User: How does a small protein hold a target whose site mixes greasy side chains with backbone groups that need hydrogen-bond partners? The target is a SAM-dependent methyltransferase from Actinomycetes.

Target sequence: MDFDRPVALIMHAVLDFLPDHTNPYGIVSRLLEPLAPGSYLSLTHCTSDFAPEAWGAVIDTYERRGIQAQARTKTEVLRFFRGLELVDPGLVVAHRWRPEPASGPSLVTDTQVSMYAGLARRSAGRERAGMGA

Starting 71-residue minibinder: DVYMKFEISLYPLFEEALSSGNFDDAERFAKLILDLFEEVFENREYKVKSDFKYDKNNGTFKITFYVYKKN

This is the structural model for those sequences.
């Protein structure tokens, strides 16, 4: 593999198991650093935004099994994409991310999914305010 | 013991990426991921093992992590 050419880094349901004290934002930044401009970050992340008490119970269940986990708000998940260009439609609940037009029943709710999905691109030479490149 | 399994994948965005058969950069990247995740999981309670696999049919690299609780 040649890091002079763009790749897509896929992290689906991974960061959920990296609580804040493990510095997951720093981990993602370090993984993106060697990748060429034009590379993408794709991730999913569970959220407590829609059912905070139910997700508290889910996290407690993991912790009783000895597994640290953390649900994150939309704002907290967006931070993983800092300095990157989000691809339309941006960060949305996973069933809303470019669904197939001929999908079956559309009655899946945000609460039932409770997971954000997003895709973002690393731009060559373009800087965002306050981020640097 | 608690067993967890999760994957991180790399997809080349151009068809010629894999024709060389040289995987040194992908292997170095897999080690970086492993080292970072071992810092998180491998403590008094956990052991981490990883597997790095190239899927020639899809042209993708997959790093699979297995997390075990120490006895």
């Amino acid at each position: 593999m040649d890091f002079d050419r763009p790749v897509a880094l896929i992290m689906h349901a991974v960061l959920d198991f990296l609580p804040d004290h493990t510095n997951p934002y720093g981990i993602v930044s370090r993984l993106l650093e060697p990748l060429a401009p034009g590379s993408y970050l794709s991730l999913t992340h569970c959220t407590s935004d829609f059912a905070p008490e139910a997700w508290g119970a889910v996290i407690d269940t993991y912790e009783r099994r000895g597994i640290q986990a953390q649900a994150r708000t939309k704002t907290e998940v967006l931070r993983f994409f800092r300095g990157l260009e989000l691809v339309d439609p941006g960060l949305v609940v996973a069933h809303r991310w470019r669904p197939e037009p001929a999908s079956g029943p559309s009655l899946v709710t945000d609460t039932q999914v409770s997971m954000y999905a997003g895709l973002a691109r690393r731009s060559a030479g373009r800087e965002r305010a306050g981020m640097g490149a | 013991d608690v067993y967890m399994k999760f994957e991180i994948s790399l997809y080349p965005l151009f068809e010629e990426a894999l024709s060389s058969g040289n995987f040194d950069d992908a292997e170095r990247f897999a080690k970086l991921i492993l080292d970072l995740f071992e810092e998180v999981f491998e403590n008094r309670e956990y052991k981490v093992k990883s597997d790095f696999k190239y899927d020639k049919n899809n042209g993708t690299f997959k790093i699979t992590f297995y997390v075990y609780k120490k006895n």

Reply: The binder's first strand pairs with the target's backbone at A8 and I10, while its helix covers a nonpolar patch around target L18 and L31. Every structure and binding change here is computed, with no measurement to confirm it. Mutated residues are always the binder's, their partners are the target's, and each round is compared with the reference, the best design so far.

User: The opening round makes I8→V, P12→R, A17→S and F29→H. I8 touches target M11 and V14, P12 and A17 make only glancing contact, and F29 sits among target F3, L9, L31, P34 and L35. Stronger binder, weaker, or no change?

Reply: Weaker, by prediction, and no reliable pose emerges. Polar histidine plausibly suits that greasy pocket poorly, though any of the four mutations could contribute.

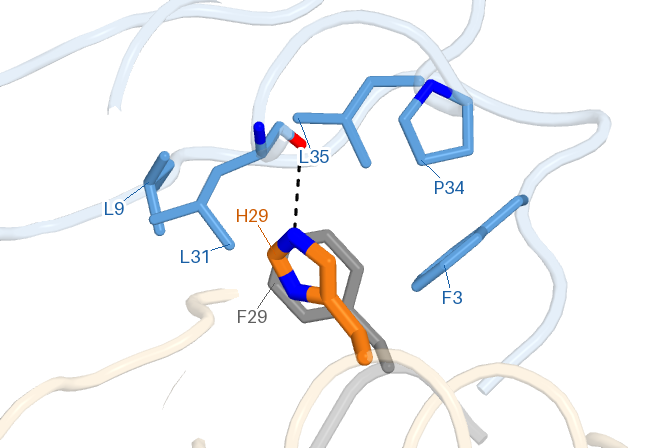
Binder F29→H beside target F3, L9, L31, P34 and L35, with the old side chain gray, the new one orange and target residues blue. Here and below, any dashes link polar atoms that lie close in one sampled model; the text goes by what most predictions agree on, which may be fewer bonds.

User: Do N22→R and L32→F give better affinity? N22 makes a backbone hydrogen bond with target M1, and L32 touches target L31.

Reply: Yes, predicted affinity is better, and this becomes the reference. R22 has no lasting partner, while F32 spans target M1, R30 and L31. The ring's broader coverage may help, but neither mutation is tested alone.

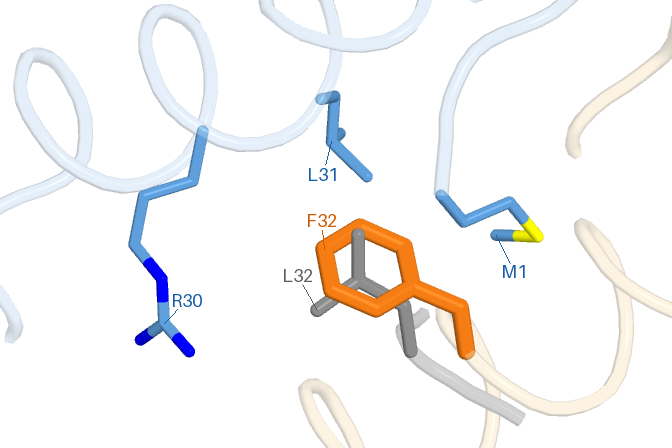
L32→F with target M1, R30 and L31.

User: Tell me whether L13→V with I33→V improves affinity. Loop residue L13 bonds to the backbone of target P6 and touches V7 and Y40; I33 meets target L31.

Reply: No, computed affinity drops. Both valines keep those partners, so their contacts don't explain it. Elsewhere, binder Y3 loses target G66 and binder F23 loses target V7.

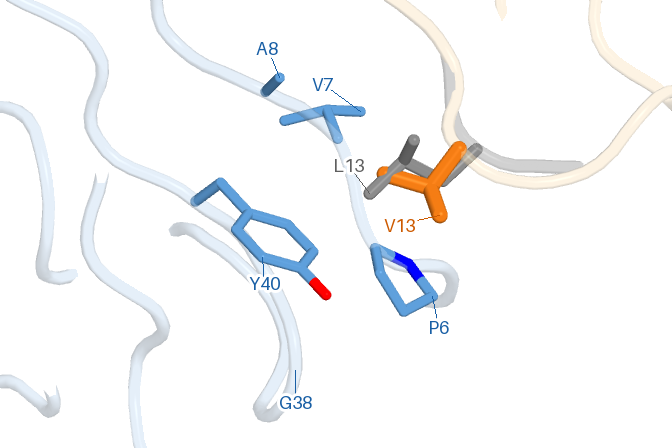
L13→V with target P6, V7 and Y40.

User: Would ordering M4→F with F37→M get me a better binder? M4 rests against target F17, and F37 against target L18.

Reply: No, an equivalent one is predicted, so the reference stays. F4 keeps target F17, and M37 lies against I27 instead of L18, perhaps trading one nonpolar contact for another.

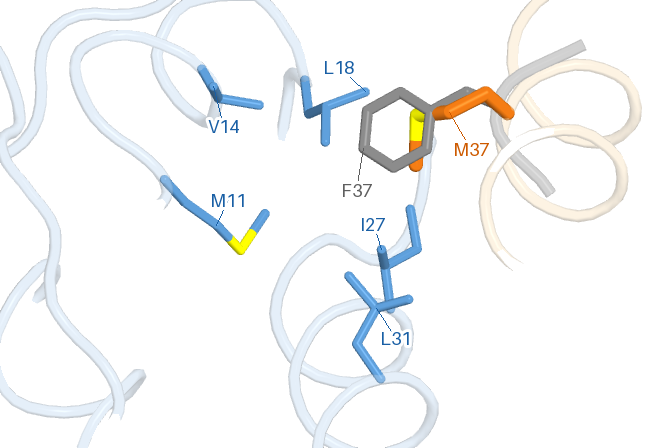
F37→M with target L18, I27 and L31.

User: Is M4→F with A26→I expected to enhance or reduce affinity? M4 touches target F17, and helix residue A26 has no regular partner.

Reply: It is expected to enhance it, and both are kept. F4 touches target F17 and I67, and I26 reaches target V7. Added nonpolar contact is a likely reason, although M4→F brings no gain when paired with F37→M.

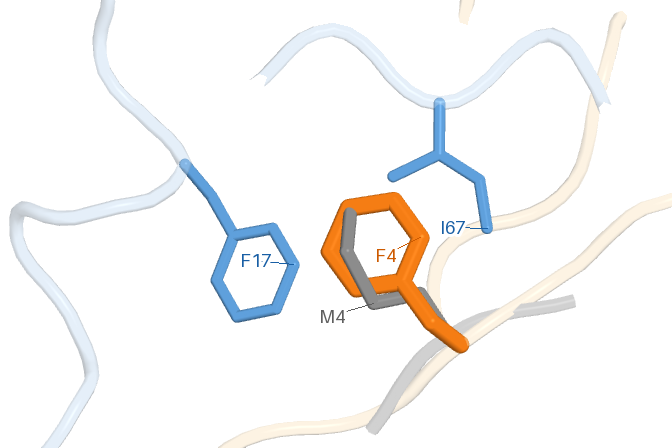
M4→F with target F17 and I67.

User: Take Y3→L and S9→K, both on the first strand. Y3 grazes target R65, while S9 lies against target I10 and pairs with its backbone. Stronger, weaker or unchanged?

Reply: Stronger in the prediction, making this the reference. L3 settles against target I67, a natural partner for leucine. K9 retains serine's contacts, and its long stem may cover I10 better. The two effects can't be separated.

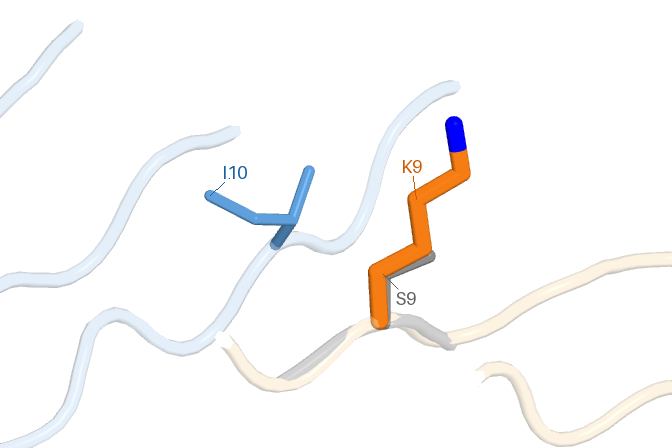
S9→K with target I10.

User: Do F4→L, L10→R, F29→Y and F41→K beat that affinity? On the target, F4 touches F17 and I67, L10 touches L9, F29 touches F3, P34 and L35, and F41 touches F17 and L18.

Reply: No, predicted affinity is far poorer, and the binder can't be placed reliably. Two charges and a hydroxyl enter nonpolar surroundings, where shedding water is probably costly.

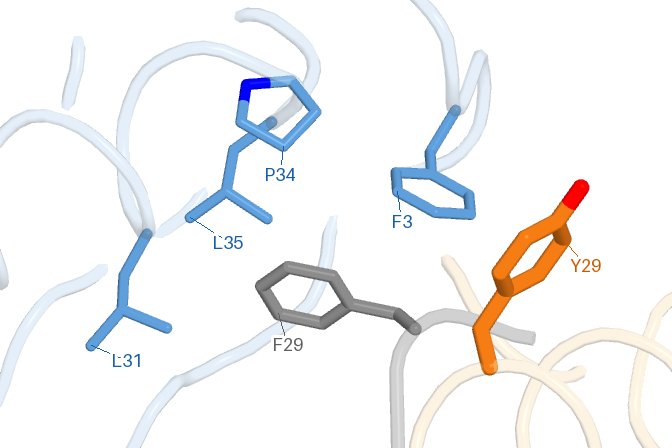
F29→Y laid onto the earlier design's pose, with target F3, L31, P34 and L35.

User: Does affinity improve with F4→I and E7→R? F4 lies against target F17 and I67; E7 only brushes target I10 and V14.

Reply: No, modelled affinity is steady, and neither is kept. I4 holds both partners, suggesting that a ring isn't essential there. R7 stays peripheral, which may be why reversing the charge matters little.

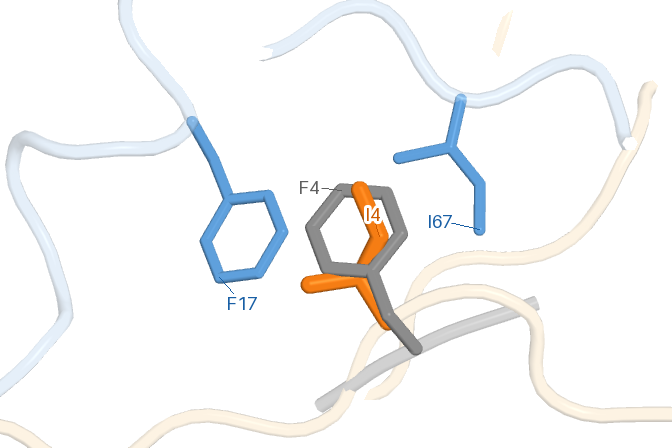
F4→I with target F17 and I67.

User: Would L13→V, D25→E, L36→V and R44→Q be a better order? L13 contacts target P6, V7, A8 and Y40. D25 touches target F3 near the like-charged D4, and L36 touches target L31. R44 meets target T22 and bonds to the backbone of F17.

Reply: Yes, a better binder is predicted, and all four carry forward. V13 keeps leucine's contacts, V36 adds target R30, and Q44 bonds through its backbone to target Q68. E25 reaches the backbone of target D4, though the like charges remain close. Binder R22 now bonds to the backbone of target R5 and P6. These hydrogen bonds may explain the gain, but no single mutation can claim it.

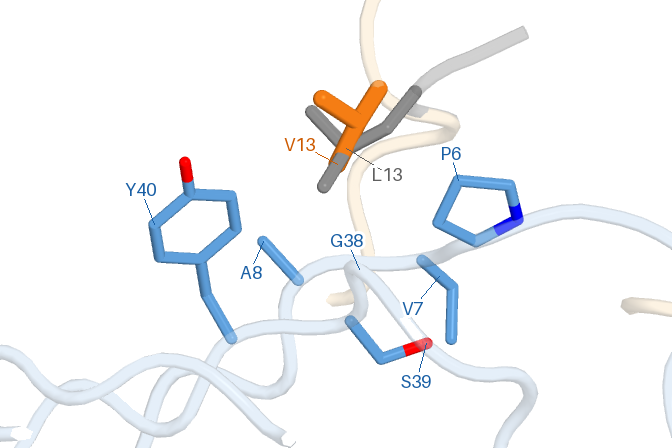
L13→V with target P6, V7, A8 and Y40.

User: Enhancing or reducing: E7→D, K9→R, E25→Q and F32→L? E7 is peripheral, K9 pairs with target I10, E25 holds target F3 and D4, and F32 covers target M1, R30 and L31.

Reply: Expected to be neither, so nothing is kept. D7 and R9 behave like their predecessors, and L32 retains only target L31. Q25 keeps target F3 but sheds both the hydrogen bond and the charge repulsion, which may cancel out.

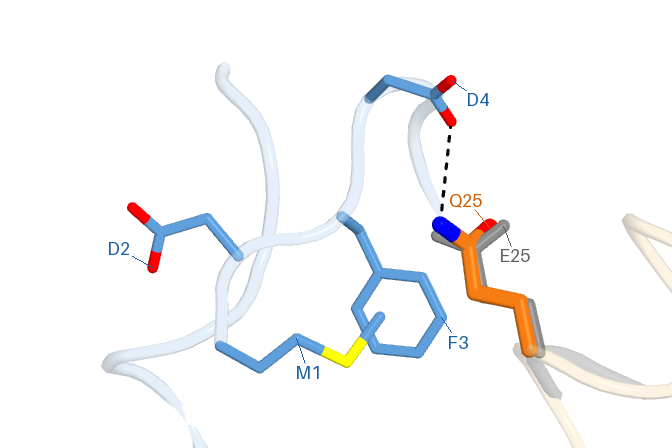
E25→Q with target F3 and D4.

User: Sort F4→T, K9→R, E25→H and F37→Y as stronger, weaker or unchanged. On the target, F4 meets F17 and I67, K9 meets I10, E25 meets F3 and D4, and F37 spans V14, L18, I27 and L31.

Reply: Much weaker, as computed. T4 only skims target I67, H25 shifts to target R5, and Y37 keeps just target L18. R9 preserves its pairing, so lost nonpolar contact at the other three is the likelier cause.

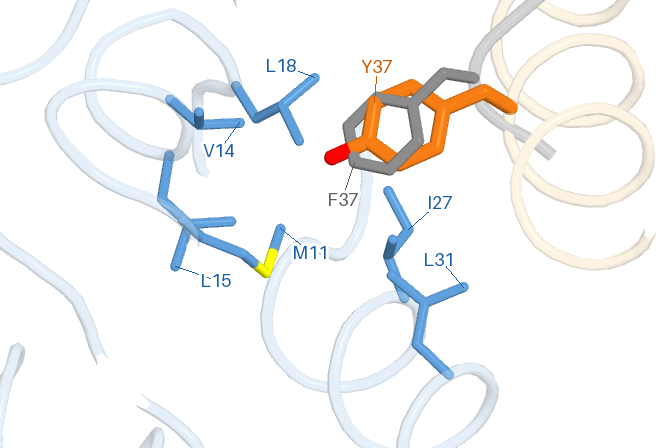
F37→Y with target V14, L18, I27 and L31.

User: Is affinity better than the reference's with E7→D and L10→I? E7 brushes target I10 and V14, and L10 touches target V7 and L9.

Reply: No, it is predicted to be about equal, and the reference stands. D7 remains marginal. Binder I10 loses target L9 but keeps V7, apparently enough for this strand position.

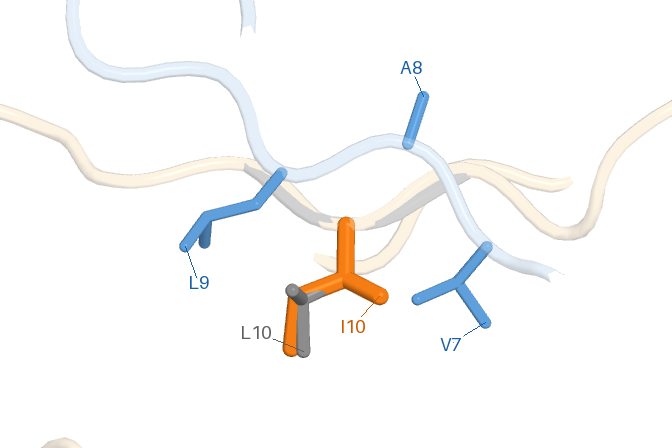
L10→I with target V7, A8 and L9.

User: Does D1→S improve affinity alongside L10→I? D1 has no consistent partner, and L10 again starts against target V7 and L9.

Reply: No, predicted affinity holds steady, so neither is adopted. S1 stays unengaged and binder I10 again keeps only target V7, supporting the idea that either greasy isomer fits.

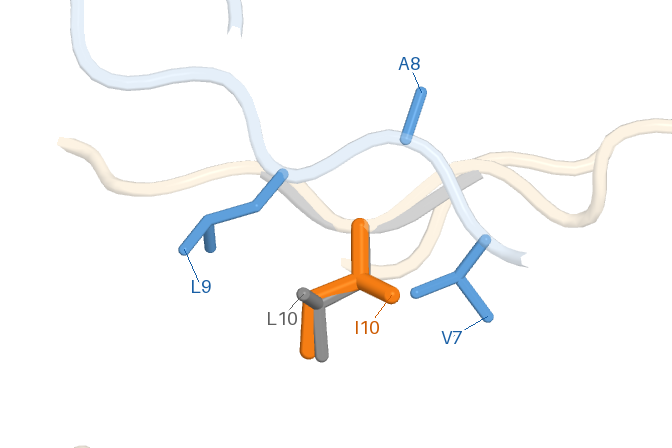
L10→I with target V7 and L9.

User: Should I order K9→Y with E25→D? K9 pairs with target I10; E25 touches target F3 and bonds to the backbone of D4.

Reply: No, the prediction is a worse binder. Y9 keeps the pairing, but the shorter D25 loses both interactions while staying near the negative charge of target D4. Binder R22 also loses its bond to target R5. Position 25 is the likelier cause, though it isn't isolated.

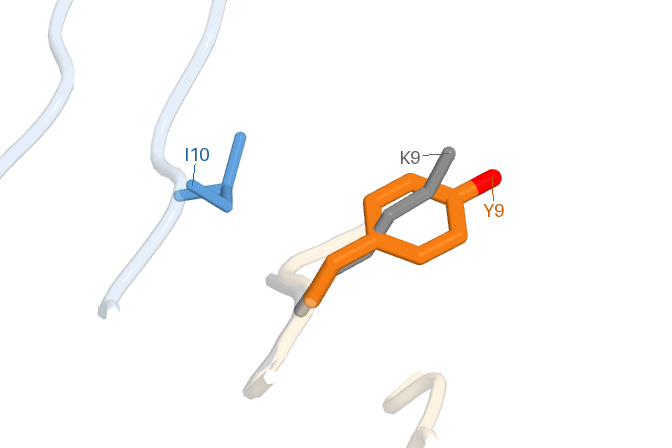
K9→Y with target I10.

User: What is the expected effect of F32→L, I33→V, F41→M and Q44→H? On the target, F32 covers M1, R30 and L31, I33 skims L9 and L31, F41 meets F17 and L18, and Q44 meets T22 and Q68.

Reply: Neither enhancing nor reducing, by prediction, and none is kept. L32, V33 and M41 make only faint contact. H44 retains the backbone bond to target Q68 and touches H21 and T22. Binder F29 and V36 gain target L31 and I27 respectively, possibly compensating.

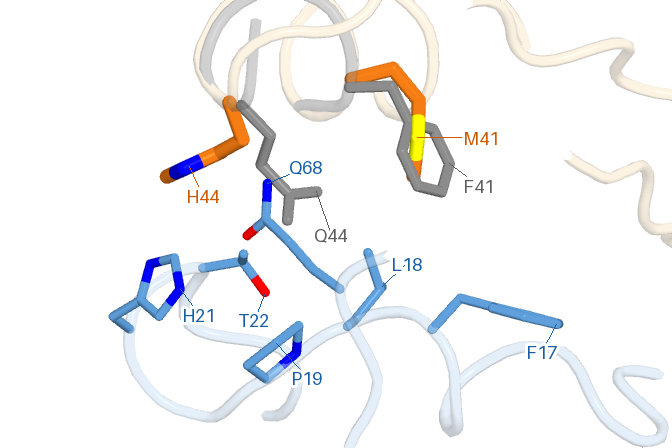
Q44→H and F41→M with target F17, L18, H21, T22 and Q68.

User: Stronger, weaker or unchanged for F23→Y with I33→V? F23 has no stable partner, and I33 grazes target L9 and L31.

Reply: No change is predicted, leaving the reference in place. Y23 stays free and V33 rests on target L31. Neither position seems to bear much load.

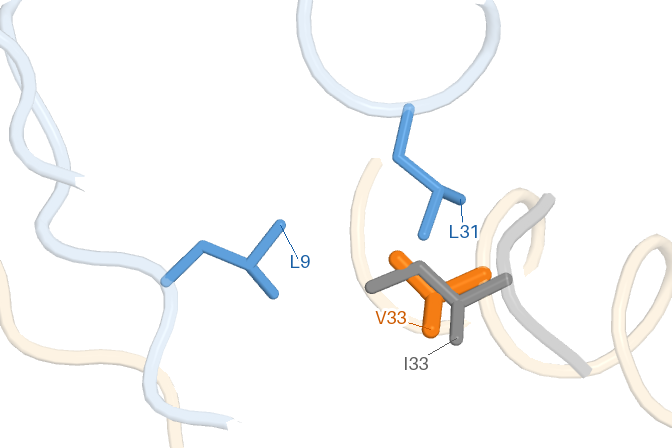
I33→V with target L9 and L31.

User: Do E15→F and F37→V give better affinity? Loop residue E15 forms a salt bridge with target R5, and F37 spans target V14, L18, I27 and L31.

Reply: No, computed affinity is poorer. Neither replacement finds a lasting partner. Phenylalanine can't form the salt bridge and valine is probably too short to fill the pocket, so either loss could matter.

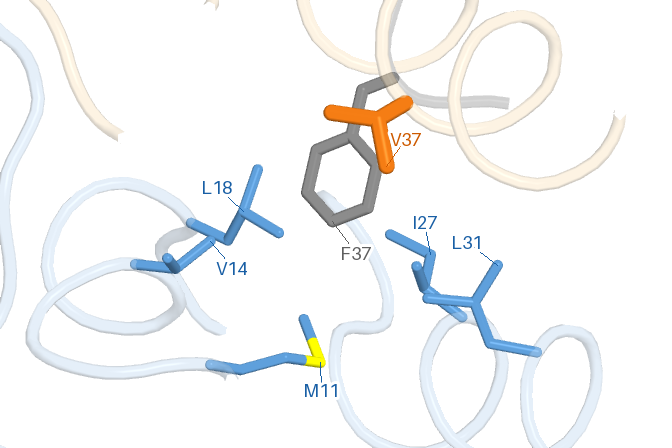
F37→V with target V14, L18, I27 and L31.

User: Does affinity improve with L3→M and E25→N? L3 touches target I67, and E25 holds target F3 and the backbone of D4.

Reply: No, modelled affinity drops. M3 keeps target I67 and adds G66. N25 leaves target F3 and D4 for R5, and binder R22 loses both backbone bonds. Like aspartate, asparagine may be too short here.

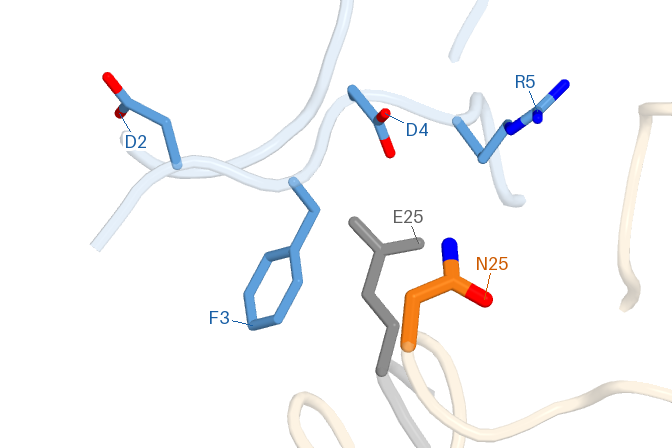
E25→N with target F3, D4 and R5.

User: Which design is best overall, and what does this target want?

Reply: The best is the reference established by L13→V, D25→E, L36→V and R44→Q, which also carries N22→R, L32→F, M4→F, A26→I, Y3→L and S9→K. It has a confidently modelled interface and is predicted to bind far better than the start.

Final sequence: DVLFKFEIKLYPVFEEALSSGRFDEIERFAKFILDVFEEVFENQEYKVKSDFKYDKNNGTFKITFYVYKKN

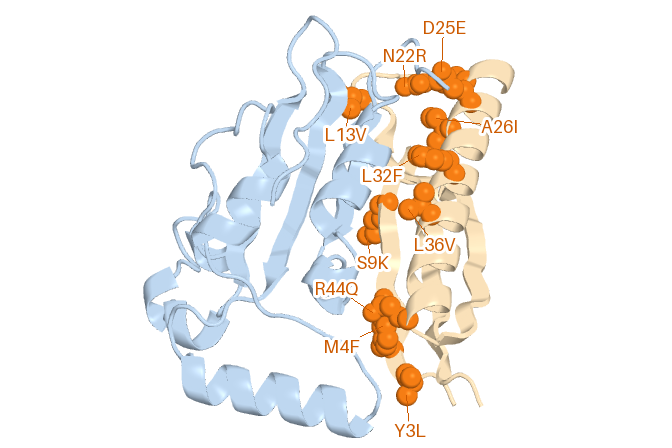
The whole final complex, target pale blue and binder pale orange, with side chains that differ from the start as orange spheres.

The predictions favor backbone pairing from binder positions 9, 11 and 13 to target I10, A8 and P6, surrounded by nonpolar contacts. That means leucine at 3 and phenylalanine or isoleucine at 4 for target I67 and F17, and leucine or isoleucine at 10 for target V7. On the helix, they favor phenylalanine at 29 for target F3, P34 and L35, and a large nonpolar residue at 37 for the pocket around target L18 and I27.

At the rim, they favor glutamate or glutamine at 25 to reach target F3, with binder E15 and R22 engaging target R5. Binder positions 1, 7, 23 and 33 tolerate the changes tried. Since mutations come in groups, the cautions are inferences: avoid polar groups at 4, 10, 29, 37 and 41, and short side chains at 25 and 37.